# Side-chain preferences of a minibinder against a STAS/SEC14 domain protein

A proline near the start of a helix presents its rigid, nonpolar ring at the site examined here, beside a strand and its adjoining loop. The target was a STAS/SEC14 domain-containing protein from Candidatus Lambdaproteobacteria bacterium RIFOXYD2_FULL_50_16, and the design was a 67-residue minibinder. All structures and outcomes were computed, and none was tested experimentally.

Target sequence: MYKLEVHKHEKLVVAEYASSVTMAEVIEVTQKMITHPDYNPSLDGVSDYRNGNILFSVQEITAFADEASKNKIAAGRWCMLVSRPQETALLAIFKEHVKAQHPIELFCTLKAASEYLGKDLSKYLPLD

Starting binder sequence: MKKKTIKEKILKELEKIIIKILIKFLKKIEKNNDDDNPDEDSILLEILAYLLWFLVKFRKDGRIPPQ

Structure prediction before any mutation:
Amino acid sequence: MYKLEVHKHEKLVVAEYASSVTMAEVIEVTQKMITHPDYNPSLDGVSDYRNGNILFSVQEITAFADEASKNKIAAGRWCMLVSRPQETALLAIFKEHVKAQHPIELFCTLKAASEYLGKDLSKYLPLD
Amino acid sequence: MKKKTIKEKILKELEKIIIKILIKFLKKIEKNNDDDNPDEDSILLEILAYLLWFLVKFRKDGRIPPQ
Repeated sequence: MYKLEVHKHEKLVVAEYASSVTMAEVIEVTQKMITHPDYNPSLDGVSDYRNGNILFSVQEITAFADEASKNKIAAGRWCMLVSRPQETALLAIFKEHVKAQHPIELFCTLKAASEYLGKDLSKYLPLD
Repeated sequence: MKKKTIKEKILKELEKIIIKILIKFLKKIEKNNDDDNPDEDSILLEILAYLLWFLVKFRKDGRIPPQ
């Protein structure tokens, strides 16, 4: 389950995941983002996995990372919100695989992610 | 300020090391050259995930600029 918002004036993409999160769902979110009329690669972004139970494997996230890097789908500042060890490890692997094209940072708190982006994420995402 | 910058560099280096160890370990398992004990592999993966999570959890200061 997910919610995707593209905020043109804030120059921010917000992807919030909840319940079970499959690779098919992440791909769908990505496809909806890149086809969104307000999207361009210079936007900053946040992907919030704090309430999402990741069901995809290391192999799936690695393949996705390779495709995302190859297609250069994003160039802004991106971060990932995490709250559990397993999700943190999987998304850190993603971060490592894309780092040459698109540096990404992980945070456990809305405050730290907001400071990283220079944008108040509490307008769009639930408090920790 | 320089002290904070040094701390951030140390924490980022530790994160990079843990991620590389995690990736190297997962590649070893993927080759179907499992260790003698699959339960040990699962425990090691969990420990690495917890270490990485603790580093991320203690990252309280997003880089500039706060608003």

Initially, the binder's first helix lay against target A89, A92, I93 and E96, while its second covered target P85 and residues L106 to C108. Each candidate carried mutations in the parent sequence, meaning the best binder design at that point.

## 1. W53F

The predicted effect of W53F was positive. The tryptophan, in the second helix, had rested against target S83, R84, P85 and T88 and hydrogen-bonded to the S83 backbone. Phenylalanine gave up that bond but kept the packing and added target C108, suggesting that ring fit mattered more. This candidate became the parent sequence.

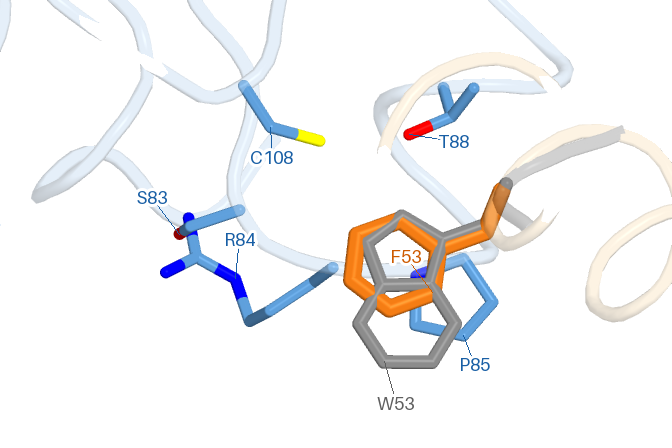
W53F beside target S83, R84, P85, T88 and C108, with the old side chain gray, the new one orange and target residues blue. These views use one predicted model apiece and draw its polar contacts as dashes; only those that persist from model to model count as bonds in the text.

## 2. L22F/F53K

L22F/F53K ranked far lower and could not be placed reliably on the target. Binder L22 had contacted target A89 and I93, and F53 had covered the patch around target P85. Putting a charge in place of that ring was plausibly costly, although the two mutations were not separated.

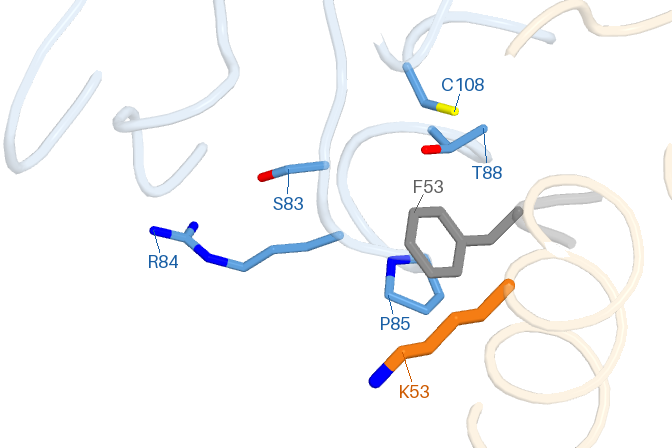
F53K with target S83, R84, P85, T88 and C108.

## 3. I19R/D61Y

Predicted binding was greatly reduced by I19R/D61Y, with no dependable bound arrangement. Binder I19, in the first helix, had lain against target A92 and E96, whereas D61 only grazed the target. Arginine may have been too long and polar for the closer contact.

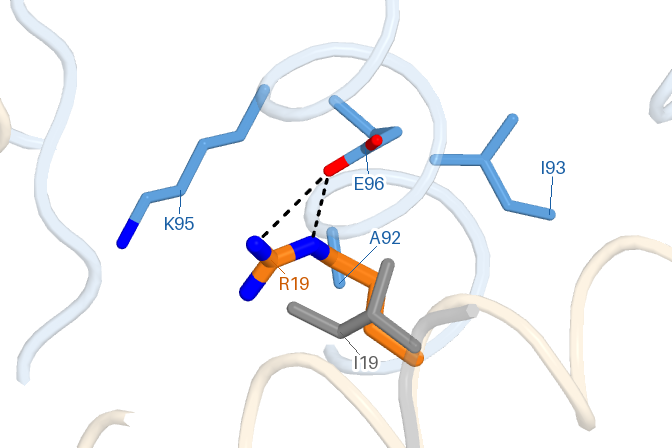
I19R with target A92, I93, K95 and E96.

## 4. L52F/K57Y

L52F/K57Y was a much poorer predicted binder, and its placement was uncertain. In the parent's second helix, L52 met target A89 and K57 met target C108. Aromatic rings may have needed more room than was available against these small residues.

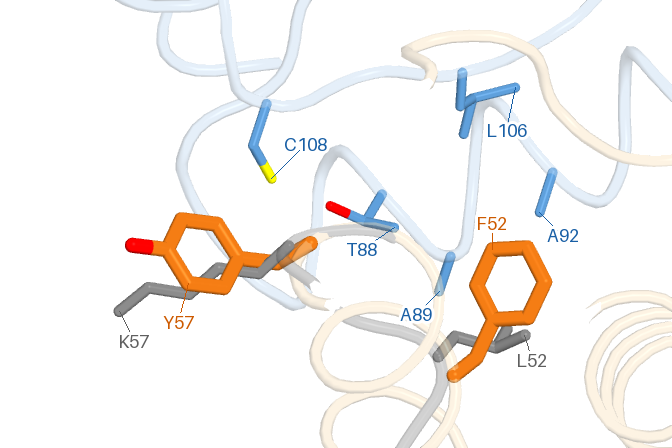
L52F/K57Y laid onto the parent's pose, with target T88, A89, A92, L106 and C108.

## 5. Y50F/K60R

Y50F/K60R ranked lower. Binder position 50 stayed against target P85 without its hydroxyl, while R60 lost the lysine's faint contacts with target K111, A112 and E115. These small differences did not clearly explain the decline.

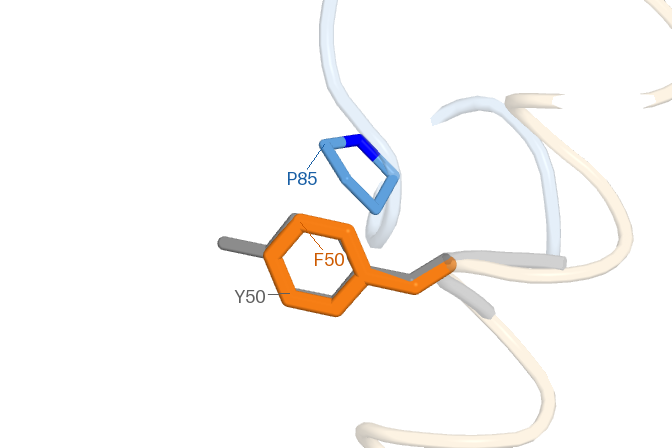
Y50F beside target P85.

## 6. E15D/D61K

E15D/D61K had a strongly negative predicted effect and yielded no convincing complex. Binder E15 had formed a salt bridge with target K95, which the shorter aspartate might not reach. D61K also reversed a charge near target A112 and E115, so the cause remained unresolved.

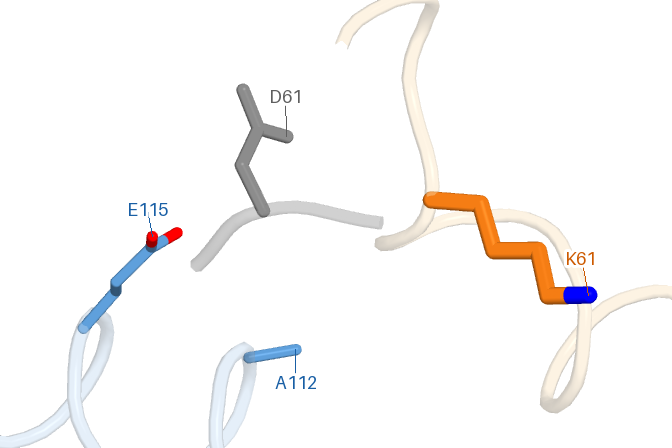
D61K laid onto the parent's pose, with target A112 and E115.

## 7. E15R/L22F/R63N

E15R/L22F/R63N was a poorer predicted binder. R15 replaced the salt bridge to target K95 with a presumably repulsive pairing of positive charges. Binder F22 still met target A89 and I93, and position 63 remained unengaged. That a complex persisted with L22F pointed to F53K as the greater liability in candidate 2.

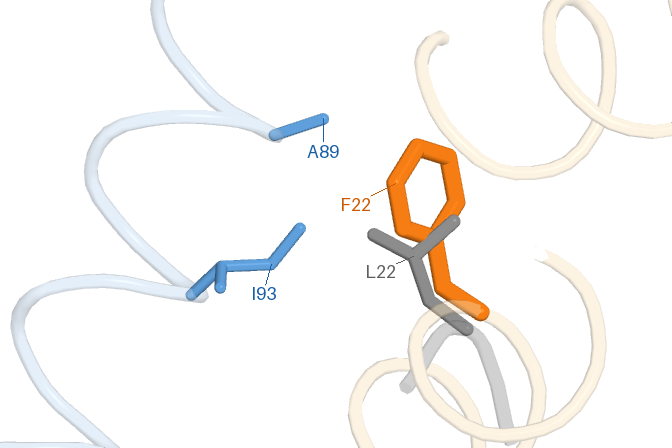
L22F with target A89 and I93.

## 8. A49S/Y50W

With A49S/Y50W, predicted binding was reduced. Both positions still touched target P85, but binder L22 lost target I93, and binder G62 lost its backbone hydrogen bond to target E115. Added polarity or bulk beside the proline may have altered how the helices sat.

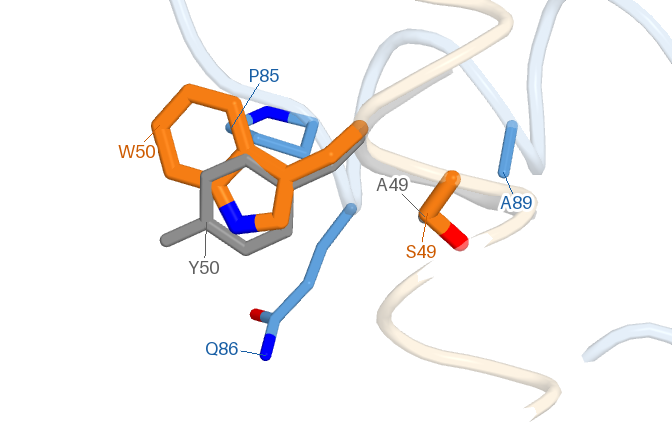
A49S/Y50W with target P85, Q86 and A89.

## 9. I19R/F53T/R59Y

I19R/F53T/R59Y ranked far below the parent sequence, without a trustworthy binding position. Three engaged side chains were replaced at once: I19 against target A92, F53 against target P85, and R59, which had paired with target E105 and hydrogen-bonded to the L106 backbone. Any of these losses could have contributed.

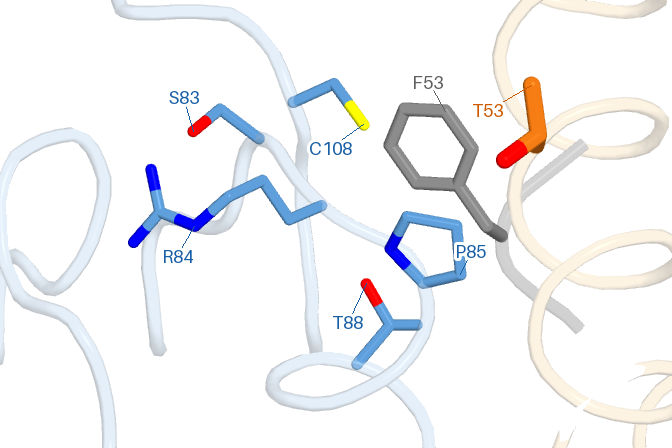
F53T laid onto the parent's pose, with target S83, R84, P85, T88 and C108.

## 10. R59K/K60R

The predicted effect of R59K/K60R was negative. Binder K59 kept the salt bridge to target E105 but lost the hydrogen bond to the L106 backbone, and contact with target F107 passed to binder R60. The bond from binder G62 to target E115 also disappeared. Since charge was conserved, side-chain geometry probably mattered along this strand.

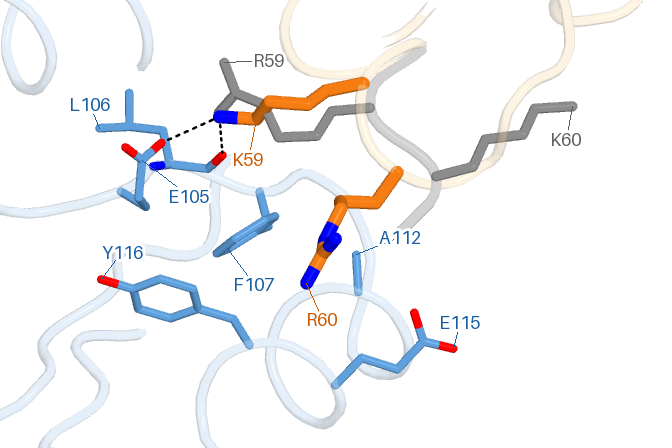
R59K/K60R with target E105, L106, F107, A112, E115 and Y116.

## 11. I19K/R63K

I19K/R63K was a far poorer predicted binder, with no well-defined complex. Binder R63, in a loop, had no lasting target contact, making the loss of I19 packing on target A92 and E96 the likelier cause. As in candidates 3 and 9, a long cationic residue here accompanied a large decline, perhaps because target K95 lay nearby.

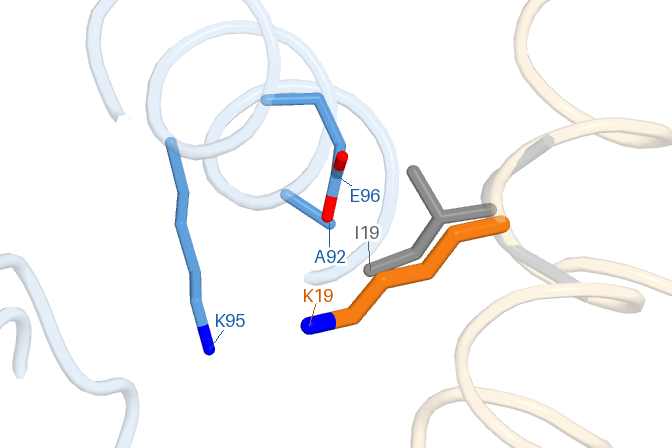
I19K with target A92, K95 and E96.

## 12. I19T/K60S

Predicted binding was improved by I19T/K60S. Binder T19 kept target A92 and exchanged E96 for I93. Where K60 had only skimmed the surface, S60 settled against target C108 and hydrogen-bonded to its backbone, a role suited to a short hydroxyl side chain. Binder K20 gained packing on target E96, although E15 lost its salt bridge to target K95. Both mutations entered the parent sequence, with their separate contributions unknown.

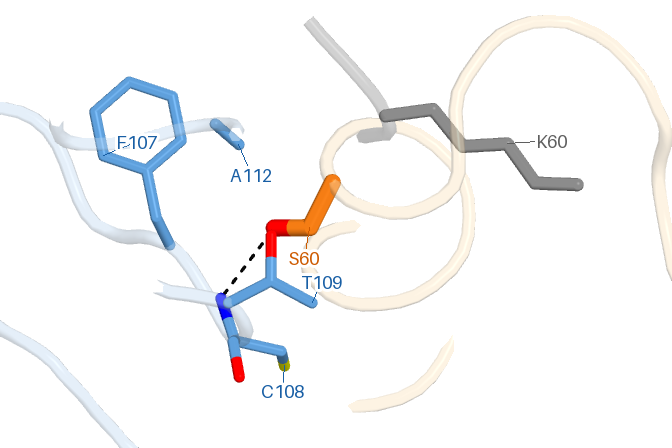
K60S with target F107, C108, T109 and A112.

## 13. A49V/S60F

A49V/S60F ranked lower than the new parent. Binder V49 reached target A89 as well as P85, but F60 lost the serine's hydrogen bond and found no stable partner. Binder V56 also parted from target F107 and C108, suggesting a looser fit along the strand.

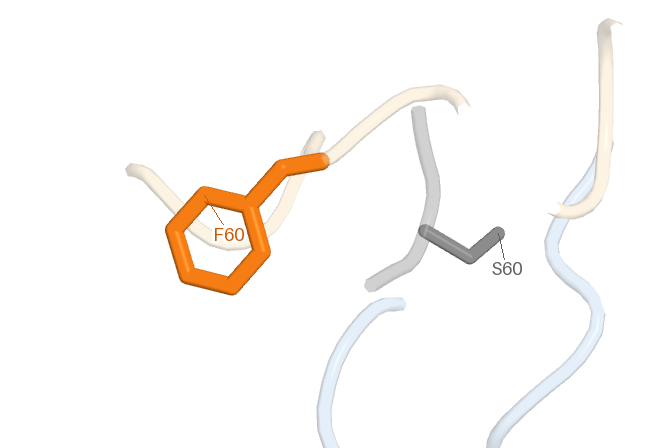
S60F, with the parent binder laid onto the new pose and no target residue close enough to draw.

## 14. I23V/L26K/F53L

I23V/L26K/F53L sharply reduced predicted binding, and the binder shifted. V23 lost the isoleucine's packing on target I93 and scarcely reached E96, while K26 left target V58 for E96 and H97. Of the target residues that F53 had covered, L53 retained only P85. Diminished nonpolar packing across both helices was a plausible explanation.

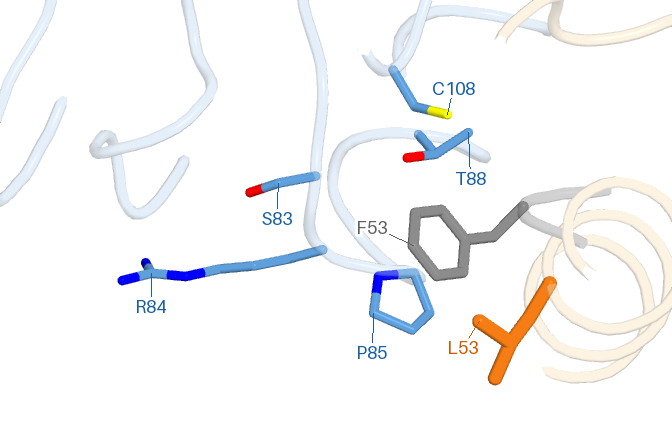
F53L with target S83, R84, P85, T88 and C108.

## 15. K12F/E30F

K12F/E30F had a negative predicted effect. In the first helix, F12 replaced a salt bridge to target E105 with simple packing, and F30 leaned on target Q59, which the glutamate had only brushed. These polar partners probably offered little to hydrophobic rings.

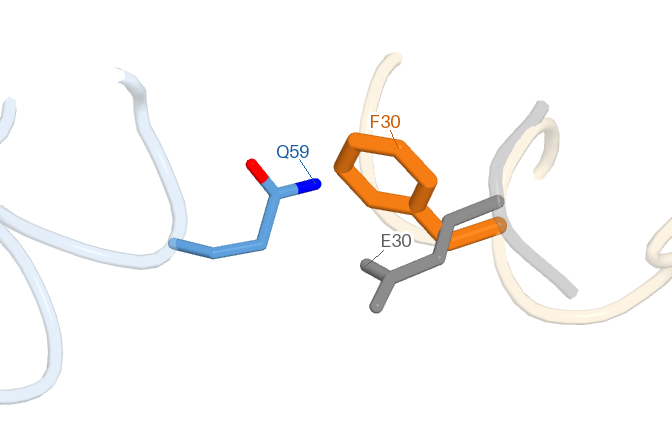
E30F beside target Q59.

## 16. L26I/F53H/Q67S

L26I/F53H/Q67S was a better predicted binder. H53 lost target C108 but kept ring packing on S83, R84, P85 and T88, adding a hydrogen bond to T88. Binder I26 retained target V58, binder I23 gained target H97, and position 67 stayed free. A polar ring may have suited the partly polar patch, though histidine was not tested alone. All three mutations were carried forward.

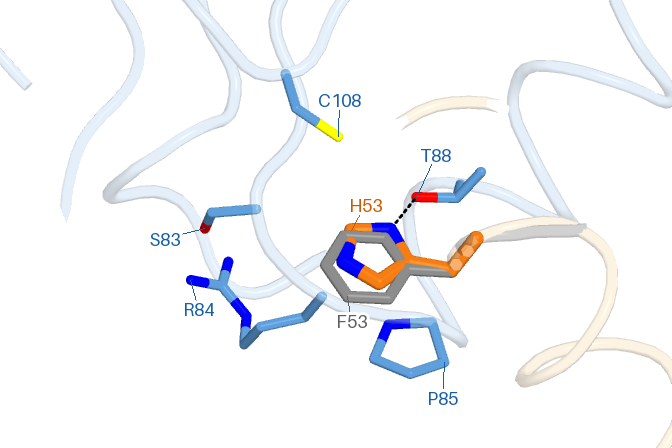
F53H with target S83, R84, P85, T88 and C108.

## 17. R63I/I64V/P66N

Predicted binding was essentially unchanged by R63I/I64V/P66N. None of these tail positions had held a steady contact before. Now I63 lay on target A112 and E115, V64 grazed target K111 and E115, and N66 remained free. The added contacts brought no evident benefit, and the parent sequence was kept.

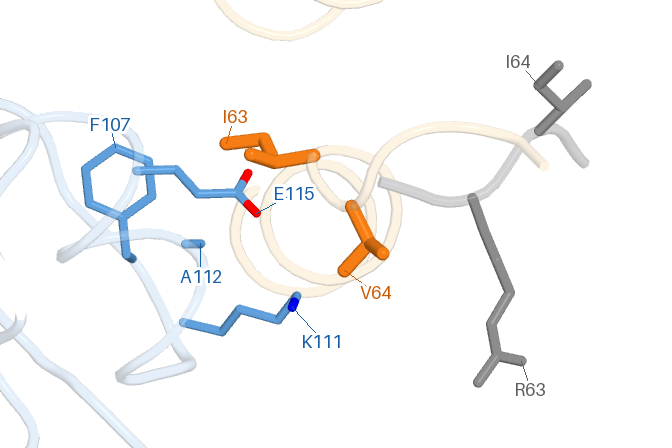
R63I/I64V with target F107, K111, A112 and E115, the parent binder laid onto the new pose.

## 18. D35K/D61E/R63I

D35K/D61E/R63I ranked about level with the parent and was not adopted. Binder position 35 remained out of contact, and E61, like the aspartate, only brushed target T109. I63 again reached target A112 and E115, suggesting that this peripheral packing contributed little.

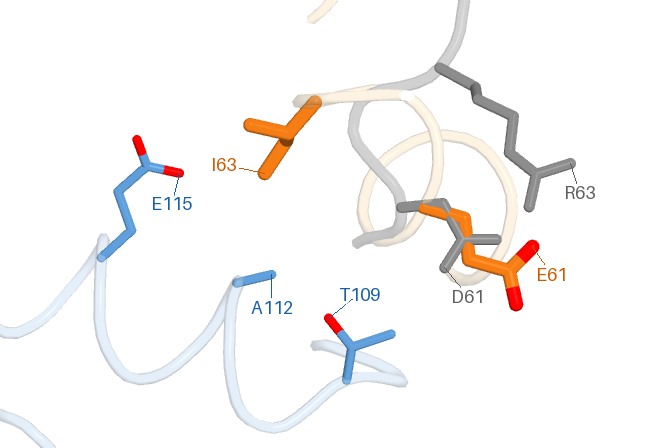
D61E/R63I with target T109, A112 and E115, the parent binder laid onto the new pose.

## What the predictions favored

Candidate 16 was the best overall and ranked far higher than the starting design, with a confidently predicted interface. Its net mutations were I19T/L26I/W53H/K60S/Q67S.

Final binder sequence: MKKKTIKEKILKELEKIITKILIKFIKKIEKNNDDDNPDEDSILLEILAYLLHFLVKFRSDGRIPPS

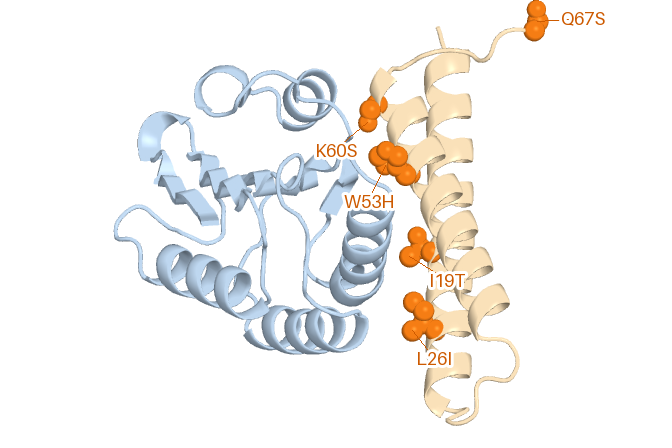
The final complex, with the target pale blue, the binder pale orange and side chains that differ from the start as orange spheres.

On the binder's second helix, the predictions favored a compact aromatic ring at 53, histidine or phenylalanine, against target P85 and T88, with A49, Y50, L52 and V56 packing around it. Binder R59 and a small hydroxyl residue at 60 supplied hydrogen bonds to the target backbone at L106 and C108.

On the first helix, they favored an uncharged, branched residue at 19 and aliphatic residues at 23 and 26, facing target A92, I93 and V58. Binder K12, K20 and E30 provided polar partners for target E105, E96 and Q59, respectively.

Disfavored candidates carried positive charge at binder positions 15, 19 or 26, a nonaromatic residue at 53, or new rings at 12, 30, 52, 57 or 60, while extra tail packing was neutral. Because nearly all mutations came in combination, these preferences remained inferences, best supported at positions 19, 53 and 60, where the patterns recurred.